Interviewer: The target is a DUF306 domain-containing protein from an unclassified Arthrobacter.

Target sequence: MDEAPCGKYTSVAGSDDDTPITWLTAGEVTAQLSKRDGDTYLTVVMPCGPLDAVVTIDGSTMRITGQRALGASGCIEGRGERRDWVLEFLEGDVGLGYSNNTLTWTNGKDSLSFVTR

Starting binder: SEKKLEKLKKAFKEVLKLVKEYFKNDENFSFDAIDWLYEEAEEDPGYTPEDLRTNLKFLLVVVKPRGKNDKEMKEIKKEIEKLIKEVEKLMQ

Predicted structure:
């Protein structure tokens, strides 16, 4: 499928290179893709605060291309590192795969998978 | 002061309620982020003026008017901007 549908997603898996990231399996990251006035928005709620950003989806590639905003609270004891991982993952081109209610993001050797909420 | 911060957090939570009501029928608005903002302001014992300022600025960016002559959104944005200024006074 060439594009992910608008909707809400909850994390169920991810990997840093070939190393599974266990905290992602508990739904600690949610993502929402939505459209407003011709723009596509990605909202990610994650440890240490949400991200809201304008993205462009071209075929199966997603990229933050416009305004972005970050909330913040309680970035202590590993929560900031978890957030930083997600933010770094979202830098550059993110490959999108969607099948069987599962949205998969890839960036290089890293991956992050969600299920529809 | 800690008492002043709590007063501003309370005002922030009231603005979040207004935002949720304003967008209640907008399927494209992200209520997950608004709920996160509310819950953290309510429950994080380590919430700082810097956190509040950051989260107010986040809110200001994500709220978008539904039309050109949207008086209700203009008033919501004015309150957010007022709160940002009050928090910045605390940070001095």
């Amino acid at each position: 499928m060439d594009e992910a549908p608008c909707g809400k997603y909850t994390s169920v898996a991810g990997s840093d290179d070939d190393t599974p990231i266990t905290w992602l399996t508990a739904g600690e990251v949610t993502a929402q893709l939505s459209k407003r006035d011709g723009d596509t928005y990605l909202t990610v709620v994650m440890p240490c605060g949400p991200l809201d950003a304008v993205v462009t989806i071209d075929g199966s590639t997603m990229r933050i291309t416009g305004q972005r905003a970050l909330g913040a609270s309680g970035c202590i004891e590993g929560r900031g590192e978890r957030r930083d991982w997600v933010l770094e993952f979202l830098e550059g081109d993110v490959g999108l795969g969607y099948s069987n209610n599962t949205l998969t993001w890839t960036n290089g050797k890293d991956s992050l998978s969600f299920v529809t909420r | 002061s800690e008492k002043k911060l709590e007063k501003l957090k309370k005002a922030f939570k009231e603005v979040l309620k207004l935002v949720k009501e304003y967008f209640k029928n907008d399927e494209n608005f992200s209520f997950d982020a608004i709920d996160w903002l509310y819950e953290e302001a309510e429950e994080d014992p380590g919430y700082t003026p810097e956190d509040l300022r950051t989260n107010l600025k986040f809110l200001l960016v994500v709220v978008k008017p539904r039309g050109k002559n949207d008086k209700e959104m203009k008033e919501i944005k004015k309150e957010i901007e007022k709160l940002i200024k009050e928090v910045e006074k605390l940070m001095q």

Designer: Every structure and outcome here is computed, with no lab measurement behind it.

Interviewer: Does S30N/E42K/F58Y strengthen predicted binding?

Designer: Yes, and it becomes the baseline. In the binder's third helix, Y58 covers the same target patch as phenylalanine, P50–D52 and A69–G71. Loop residue N30 keeps serine's hydrogen bond to target Q32 and now also rests against it, while K42 stays off the interface. The snugger fit at 30 may help, but no substitution is tested alone.

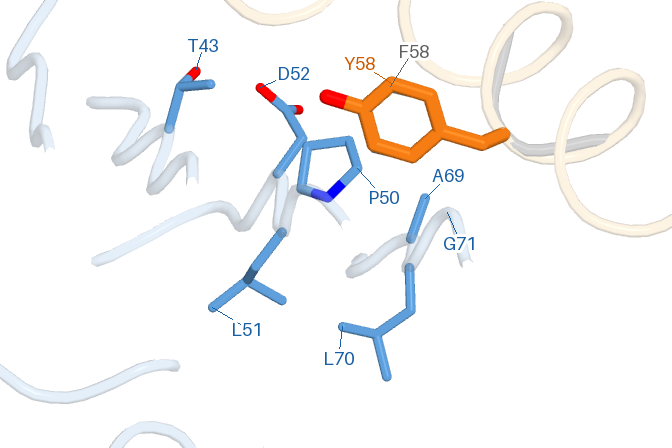
F58Y beside target P50–D52 and A69–G71, with the old side chain gray, the new one orange and target residues blue. These views use one predicted model apiece and draw its polar contacts as dashes; the text follows the consensus of the predictions, so the two can differ.

Interviewer: Would D26Q/N55Y/K64R be a predicted gain or loss?

Designer: A large loss. Binder loop residue 26 gives up its salt bridge to target R36. In helix three, Y55 leans on target G71 instead of hydrogen bonding to the A72 backbone, and R64 drops lysine's contacts. Any of these could contribute.

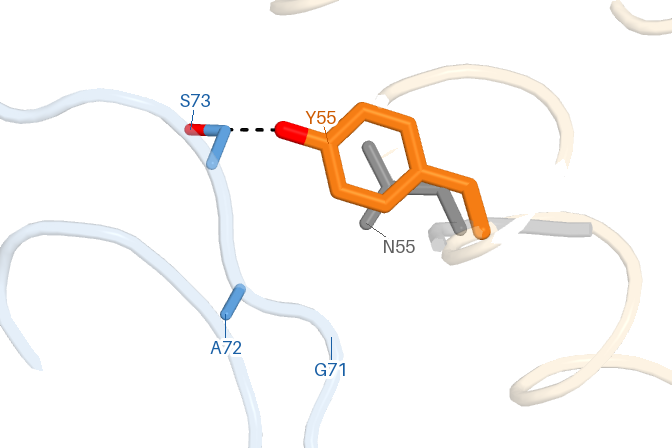
N55Y with target G71, A72 and S73.

Interviewer: With F29Y/N30H/D32K/A33R, does the modelled binder become less sticky?

Designer: Yes, far less, and it cannot be placed reliably. In the baseline's second helix, D32 pairs with target R117 and little A33 sits against target P50. I suspect the reversed charge and added bulk, though the loop substitutions could matter too.

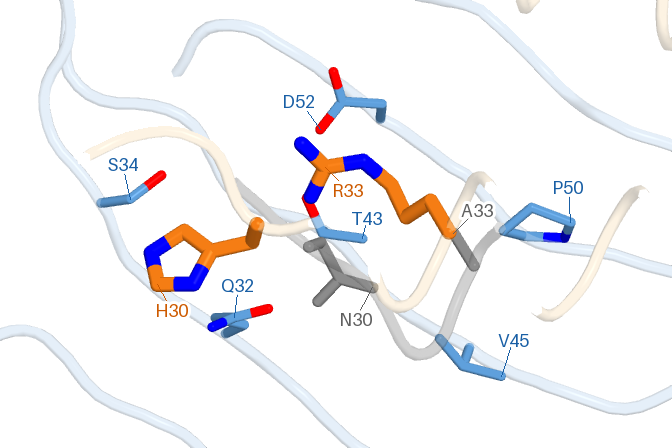
A33R and N30H near target Q32, T43, V45 and P50.

Interviewer: Tell me whether F23Q/F29L/E40L/V62K gains or loses predicted affinity.

Designer: It loses a great deal, although K62 in helix three adds a salt bridge to target D52 and a hydrogen bond to T43. L40 in helix two forfeits its hydrogen bond to target S73, and binder W36, Y47 and T54 lose contacts along target G71–S73. Both replaced phenylalanines only graze the target, so they might instead support the binder's fold.

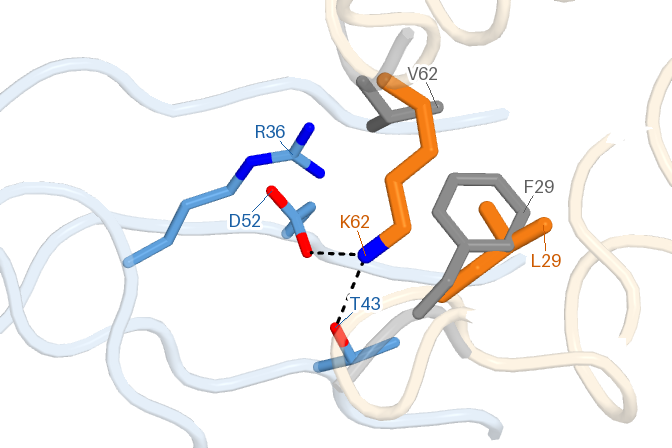
V62K and F29L with target R36, T43 and D52.

Interviewer: Is D26E/E27D/N28M/A33I expected to increase affinity?

Designer: No, a large decrease is expected. In the binder's loop, E26 misses target R36, and M28 trades a hydrogen bond to the target K35 backbone for a backbone bond to Q32. I33 only skims target P50, where alanine nestles, suggesting that extra bulk fits poorly there.

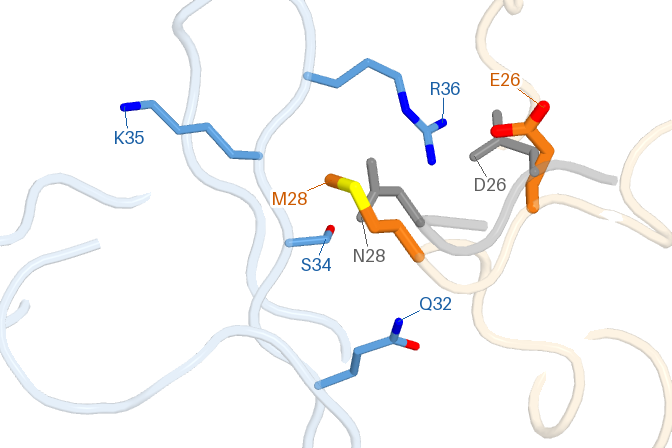
N28M and D26E near target Q32, S34, K35 and R36.

Interviewer: Does N30L/D32Y/Y47L/Y58R improve predicted binding?

Designer: No, it is far weaker, with no trustworthy arrangement of the complex. The binder loses the side chains that bond to target Q32 and R117, along with the rings that meet target S73 and the patch around P50. The blame cannot be divided.

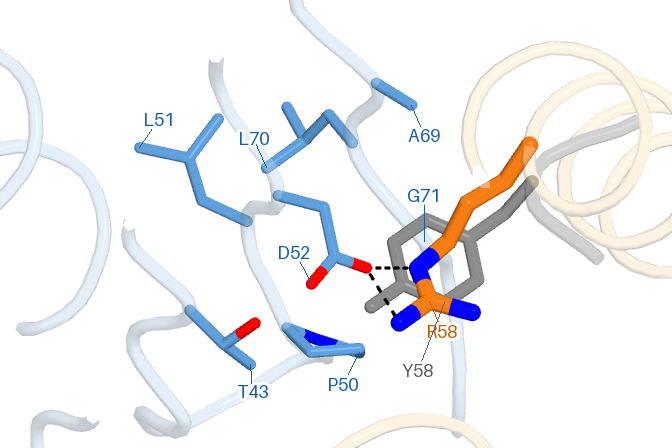
Y58R with target P50–D52 and A69–G71.

Interviewer: Would Y58A alone be a gain or a loss in the prediction?

Designer: A large loss, again without a dependable pose. Binder Y58 spans the target's P50–D52 and A69–G71 strands, which a methyl group cannot do. Since nothing else changes, I infer that this broad ring contact anchors the interface.

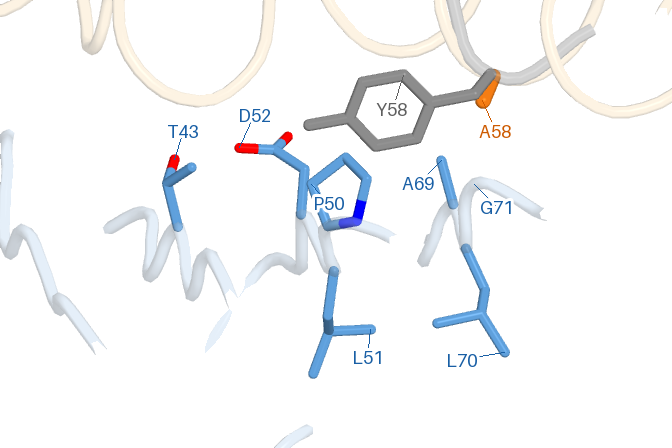
Y58A against target P50–D52 and A69–G71.

Interviewer: With K64E, is the binder predicted to be less sticky?

Designer: No, stickier, and this is the new baseline. Binder K64 touches target R36 and Y41 and forms a salt bridge with D52, whereas E64 makes no lasting contact. Instead, binder P65 settles against target Y41 and binder R66 against R36. That rearrangement may help, but it brings two positive charges close, so the contacts do not fully explain the gain.

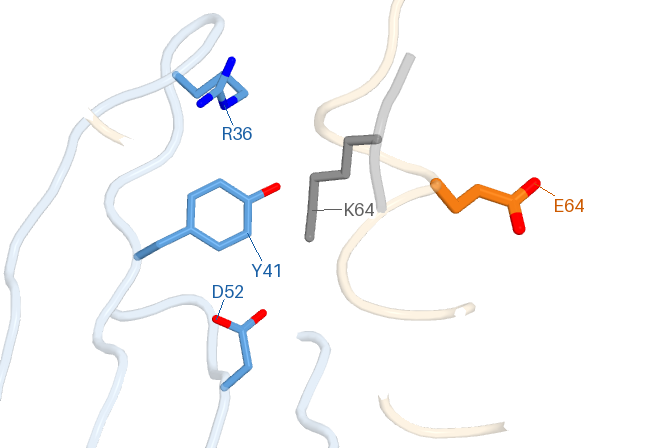
K64E near target R36, Y41 and D52.

Interviewer: Does A33S/Y58A/V61L/P65D gain or lose computed affinity?

Designer: It loses heavily. Binder S33 adds a hydrogen bond to target D52, D65 makes a backbone bond with target Y41, and L61 keeps valine's partners. But A58 reaches only target A69 and L70. Given what Y58A does alone, the missing ring is the likely cause.

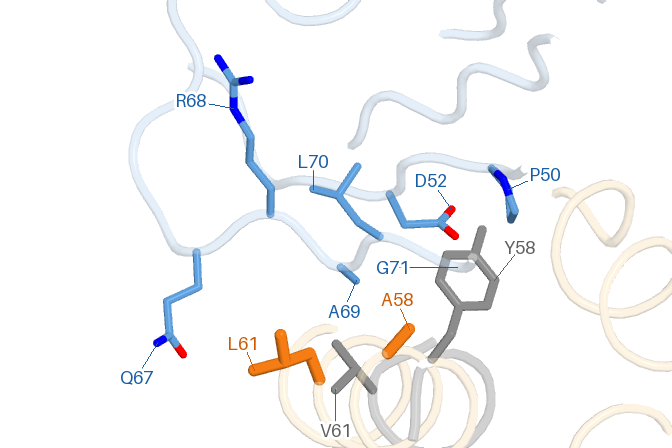
Y58A and V61L with target P50, D52 and Q67–G71.

Interviewer: Should we expect N28Y/Y58F/V62I to raise affinity?

Designer: No, expect a large drop. Binder F58 and I62 keep their predecessors' contacts. The visible change is in the loop, where N28 lies against target S34 and makes a backbone hydrogen bond to Q32, while Y28 merely brushes that strand. Tyrosine may be too bulky there, though it is not tested separately.

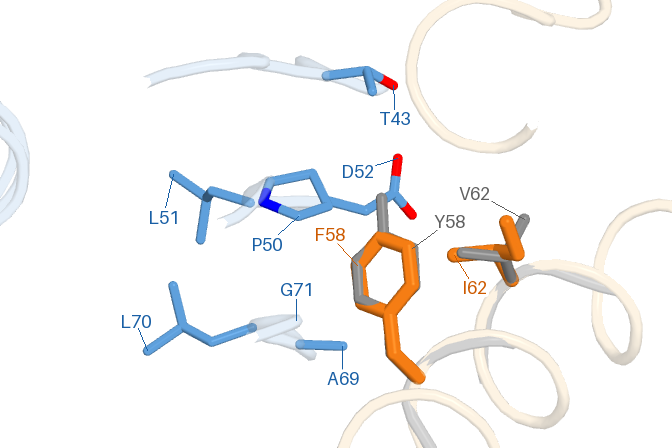
Y58F and V62I with target P50–D52 and A69–G71.

Interviewer: Does F29L/Y47F/R66K strengthen binding in the prediction?

Designer: No, it gets much weaker. Binder K66 keeps arginine's salt bridge to target D52, and L29 remains marginal. Loop residue F47 loosens from target S73, while binder W36 loses target A72 and binder Y58 loses target L51. These modest shifts do not clearly account for such a fall.

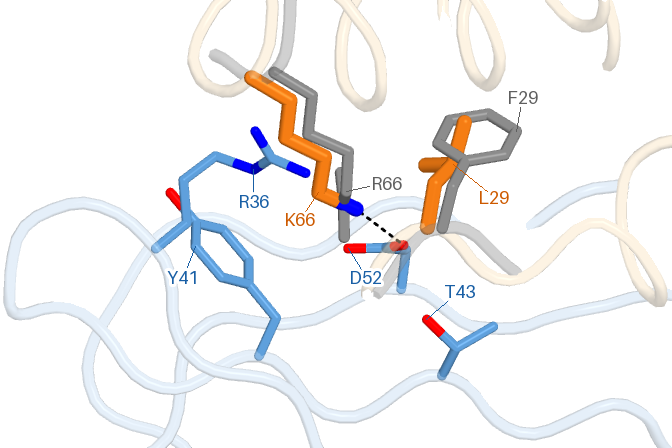
R66K and F29L near target R36, Y41 and D52.

Interviewer: Is R66D a predicted gain or loss?

Designer: A loss. In helix three, D66 replaces an unfavorable positive pairing with a salt bridge to target R36. However, it approaches the target's negative D37 and gives up both the D52 salt bridge and the Y41 contact. Those costs apparently outweigh the new bond.

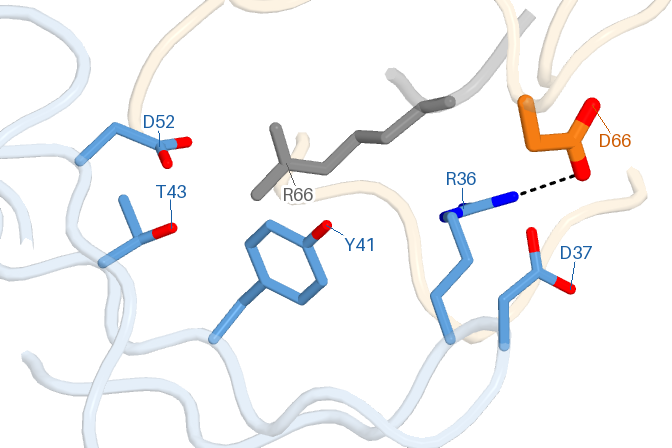
R66D among target R36, D37, Y41 and D52.

Interviewer: With D51I/K57I/V61I/K89E, does the modelled binder get less sticky?

Designer: No, it gets stickier and becomes the baseline. In helix three, I51 touches target A72 as well as S73, and neighboring binder T54 also reaches A72. I61 keeps target Q67 and A69, while I57 and E89 stay clear. Nonpolar cover over A72 plausibly helps, despite binder E40 and Y47 losing interactions with target S73, but the credit belongs to the set.

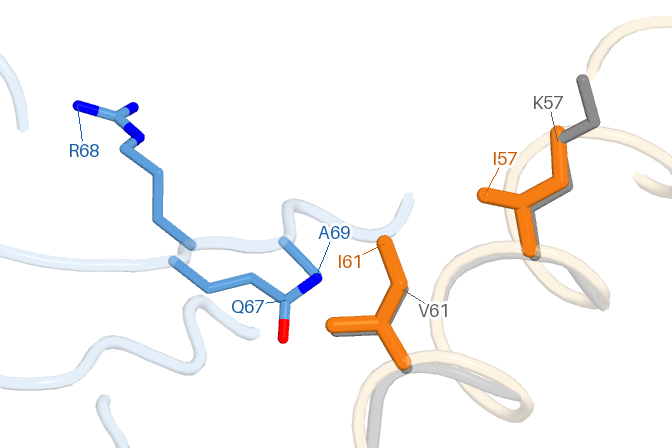
V61I and K57I near target Q67, R68 and A69.

Interviewer: Tell me whether F29D/W36F/N55L gains or loses predicted affinity.

Designer: It loses a lot, and no convincing complex emerges. In helix two, binder W36 spreads across target V45, C48–P50, A72 and S73, which a smaller ring may not manage. Leucine also cannot make binder N55's hydrogen bond to the target A72 backbone, and D29 puts a charge in place of a ring.

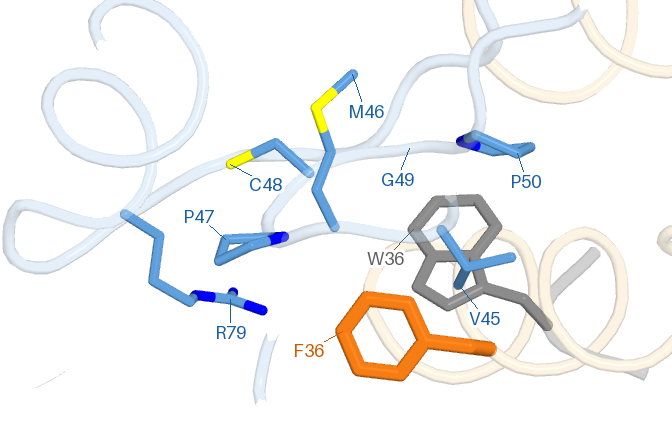
W36F laid onto the earlier design's pose, near target V45 and C48–P50.

Interviewer: Is D26Y/N28G/W36L/N55Y expected to increase affinity?

Designer: No, a steep decrease is expected, with the binder's position unresolved. The tryptophan and the asparagine that bonds to target A72 go again, now with the acid that pairs with target R36. Binder W36 and N55 may both matter, but these variants cannot separate them.

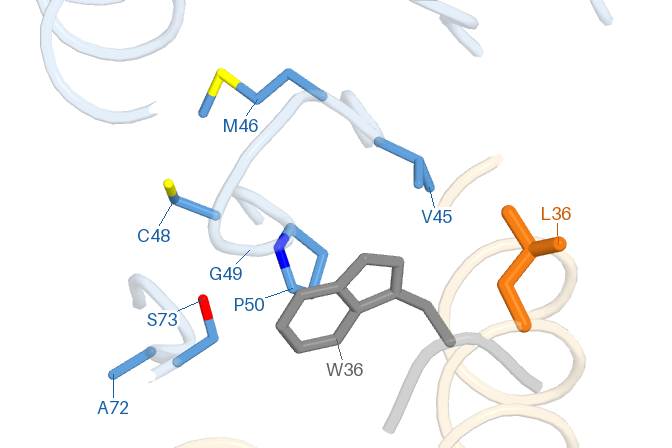
W36L laid onto the earlier design's pose, near target V45, C48–P50, A72 and S73.

Interviewer: Does D26E/E40R/I61N tighten predicted binding?

Designer: No, it weakens greatly. Binder E26 keeps the target R36 salt bridge this time, and R40 still touches target S73. N61 hydrogen bonds to target Q67 and stays beside A69. Losing a nonpolar side chain there could be costly, but the contacts give no clear answer.

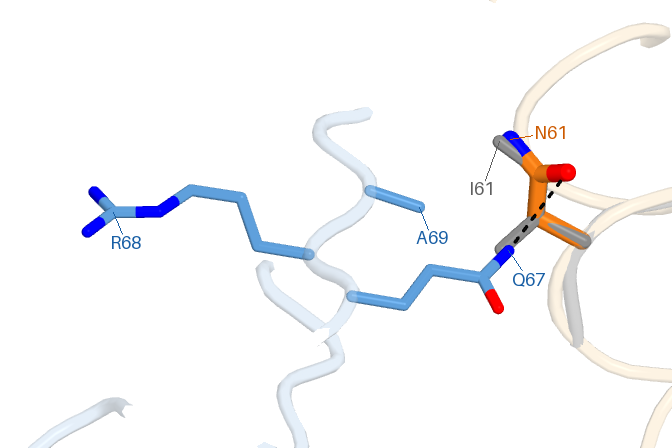
I61N with target Q67, R68 and A69.

Interviewer: Would D26N/N30L/A33W be a computed gain or loss?

Designer: A large loss, with no credible docking. Binder N26 lacks the charge for target R36, and L30's side chain cannot hydrogen bond to target Q32. Tryptophan at 33 probably crowds target P50, although even small serine there appears only in a losing combination.

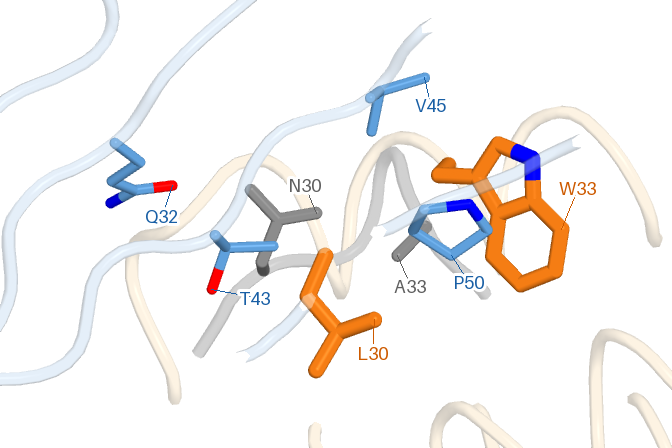
A33W and N30L near target Q32, T43, V45 and P50.

Interviewer: With D26N/N28L/F29I/R66P, is the binder predicted to be less sticky?

Designer: Yes, much less. Binder N26, L28 and P66 all disengage, so the salt bridges to target R36 and D52 vanish, and binder P65 leaves target Y41. Loop residue I29 picks up target Q32 and S34, seemingly too little to compensate.

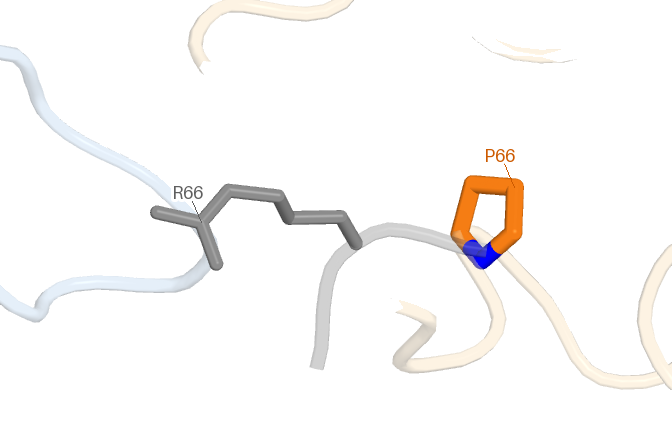
R66P, with the old binder laid onto the new pose and no target residue close enough to draw.

Interviewer: Which design is best overall?

Designer: The one carrying S30N/E42K/F58Y, K64E and D51I/K57I/V61I/K89E. It has a confidently modelled interface and is predicted to bind far better than the start.

Final binder: SEKKLEKLKKAFKEVLKLVKEYFKNDENFNFDAIDWLYEEAKEDPGYTPEILRTNLIYLLIVVEPRGKNDKEMKEIKKEIEKLIKEVEELMQ

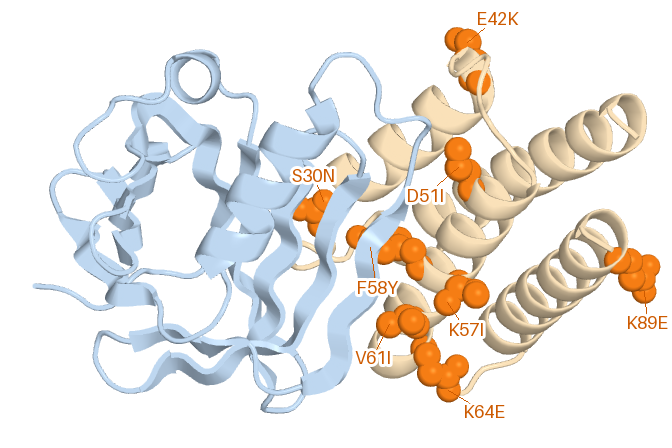
The final complex, with the target pale blue, the binder pale orange and side chains that differ from the start as orange spheres.

Interviewer: What does this target want from a binder?

Designer: The predictions favor an aromatic ring at binder 58, across target P50–D52 and A69–G71, and tryptophan at 36 beside target P50. Only the first is tested alone. They favor a small residue at 33 and nonpolar side chains at 51, 61 and 62.

Around that center, the best design pairs binder D26 with target R36, D32 with R117, and R66 with D52. Binder N30 and N55 hydrogen bond to target Q32 and the A72 backbone, and binder N28 rests on target S34. Glutamate is preferred over lysine at 64, despite making no stable contact.

The predictions argue against alanine at 58 and aspartate at 66. Less certainly, because the substitutions come in groups, they discourage shrinking W36, replacing D26 or F29, and adding bulk at 28 or 33. An extra hydrogen bond or salt bridge is no guarantee, since several variants gain one and still fare worse.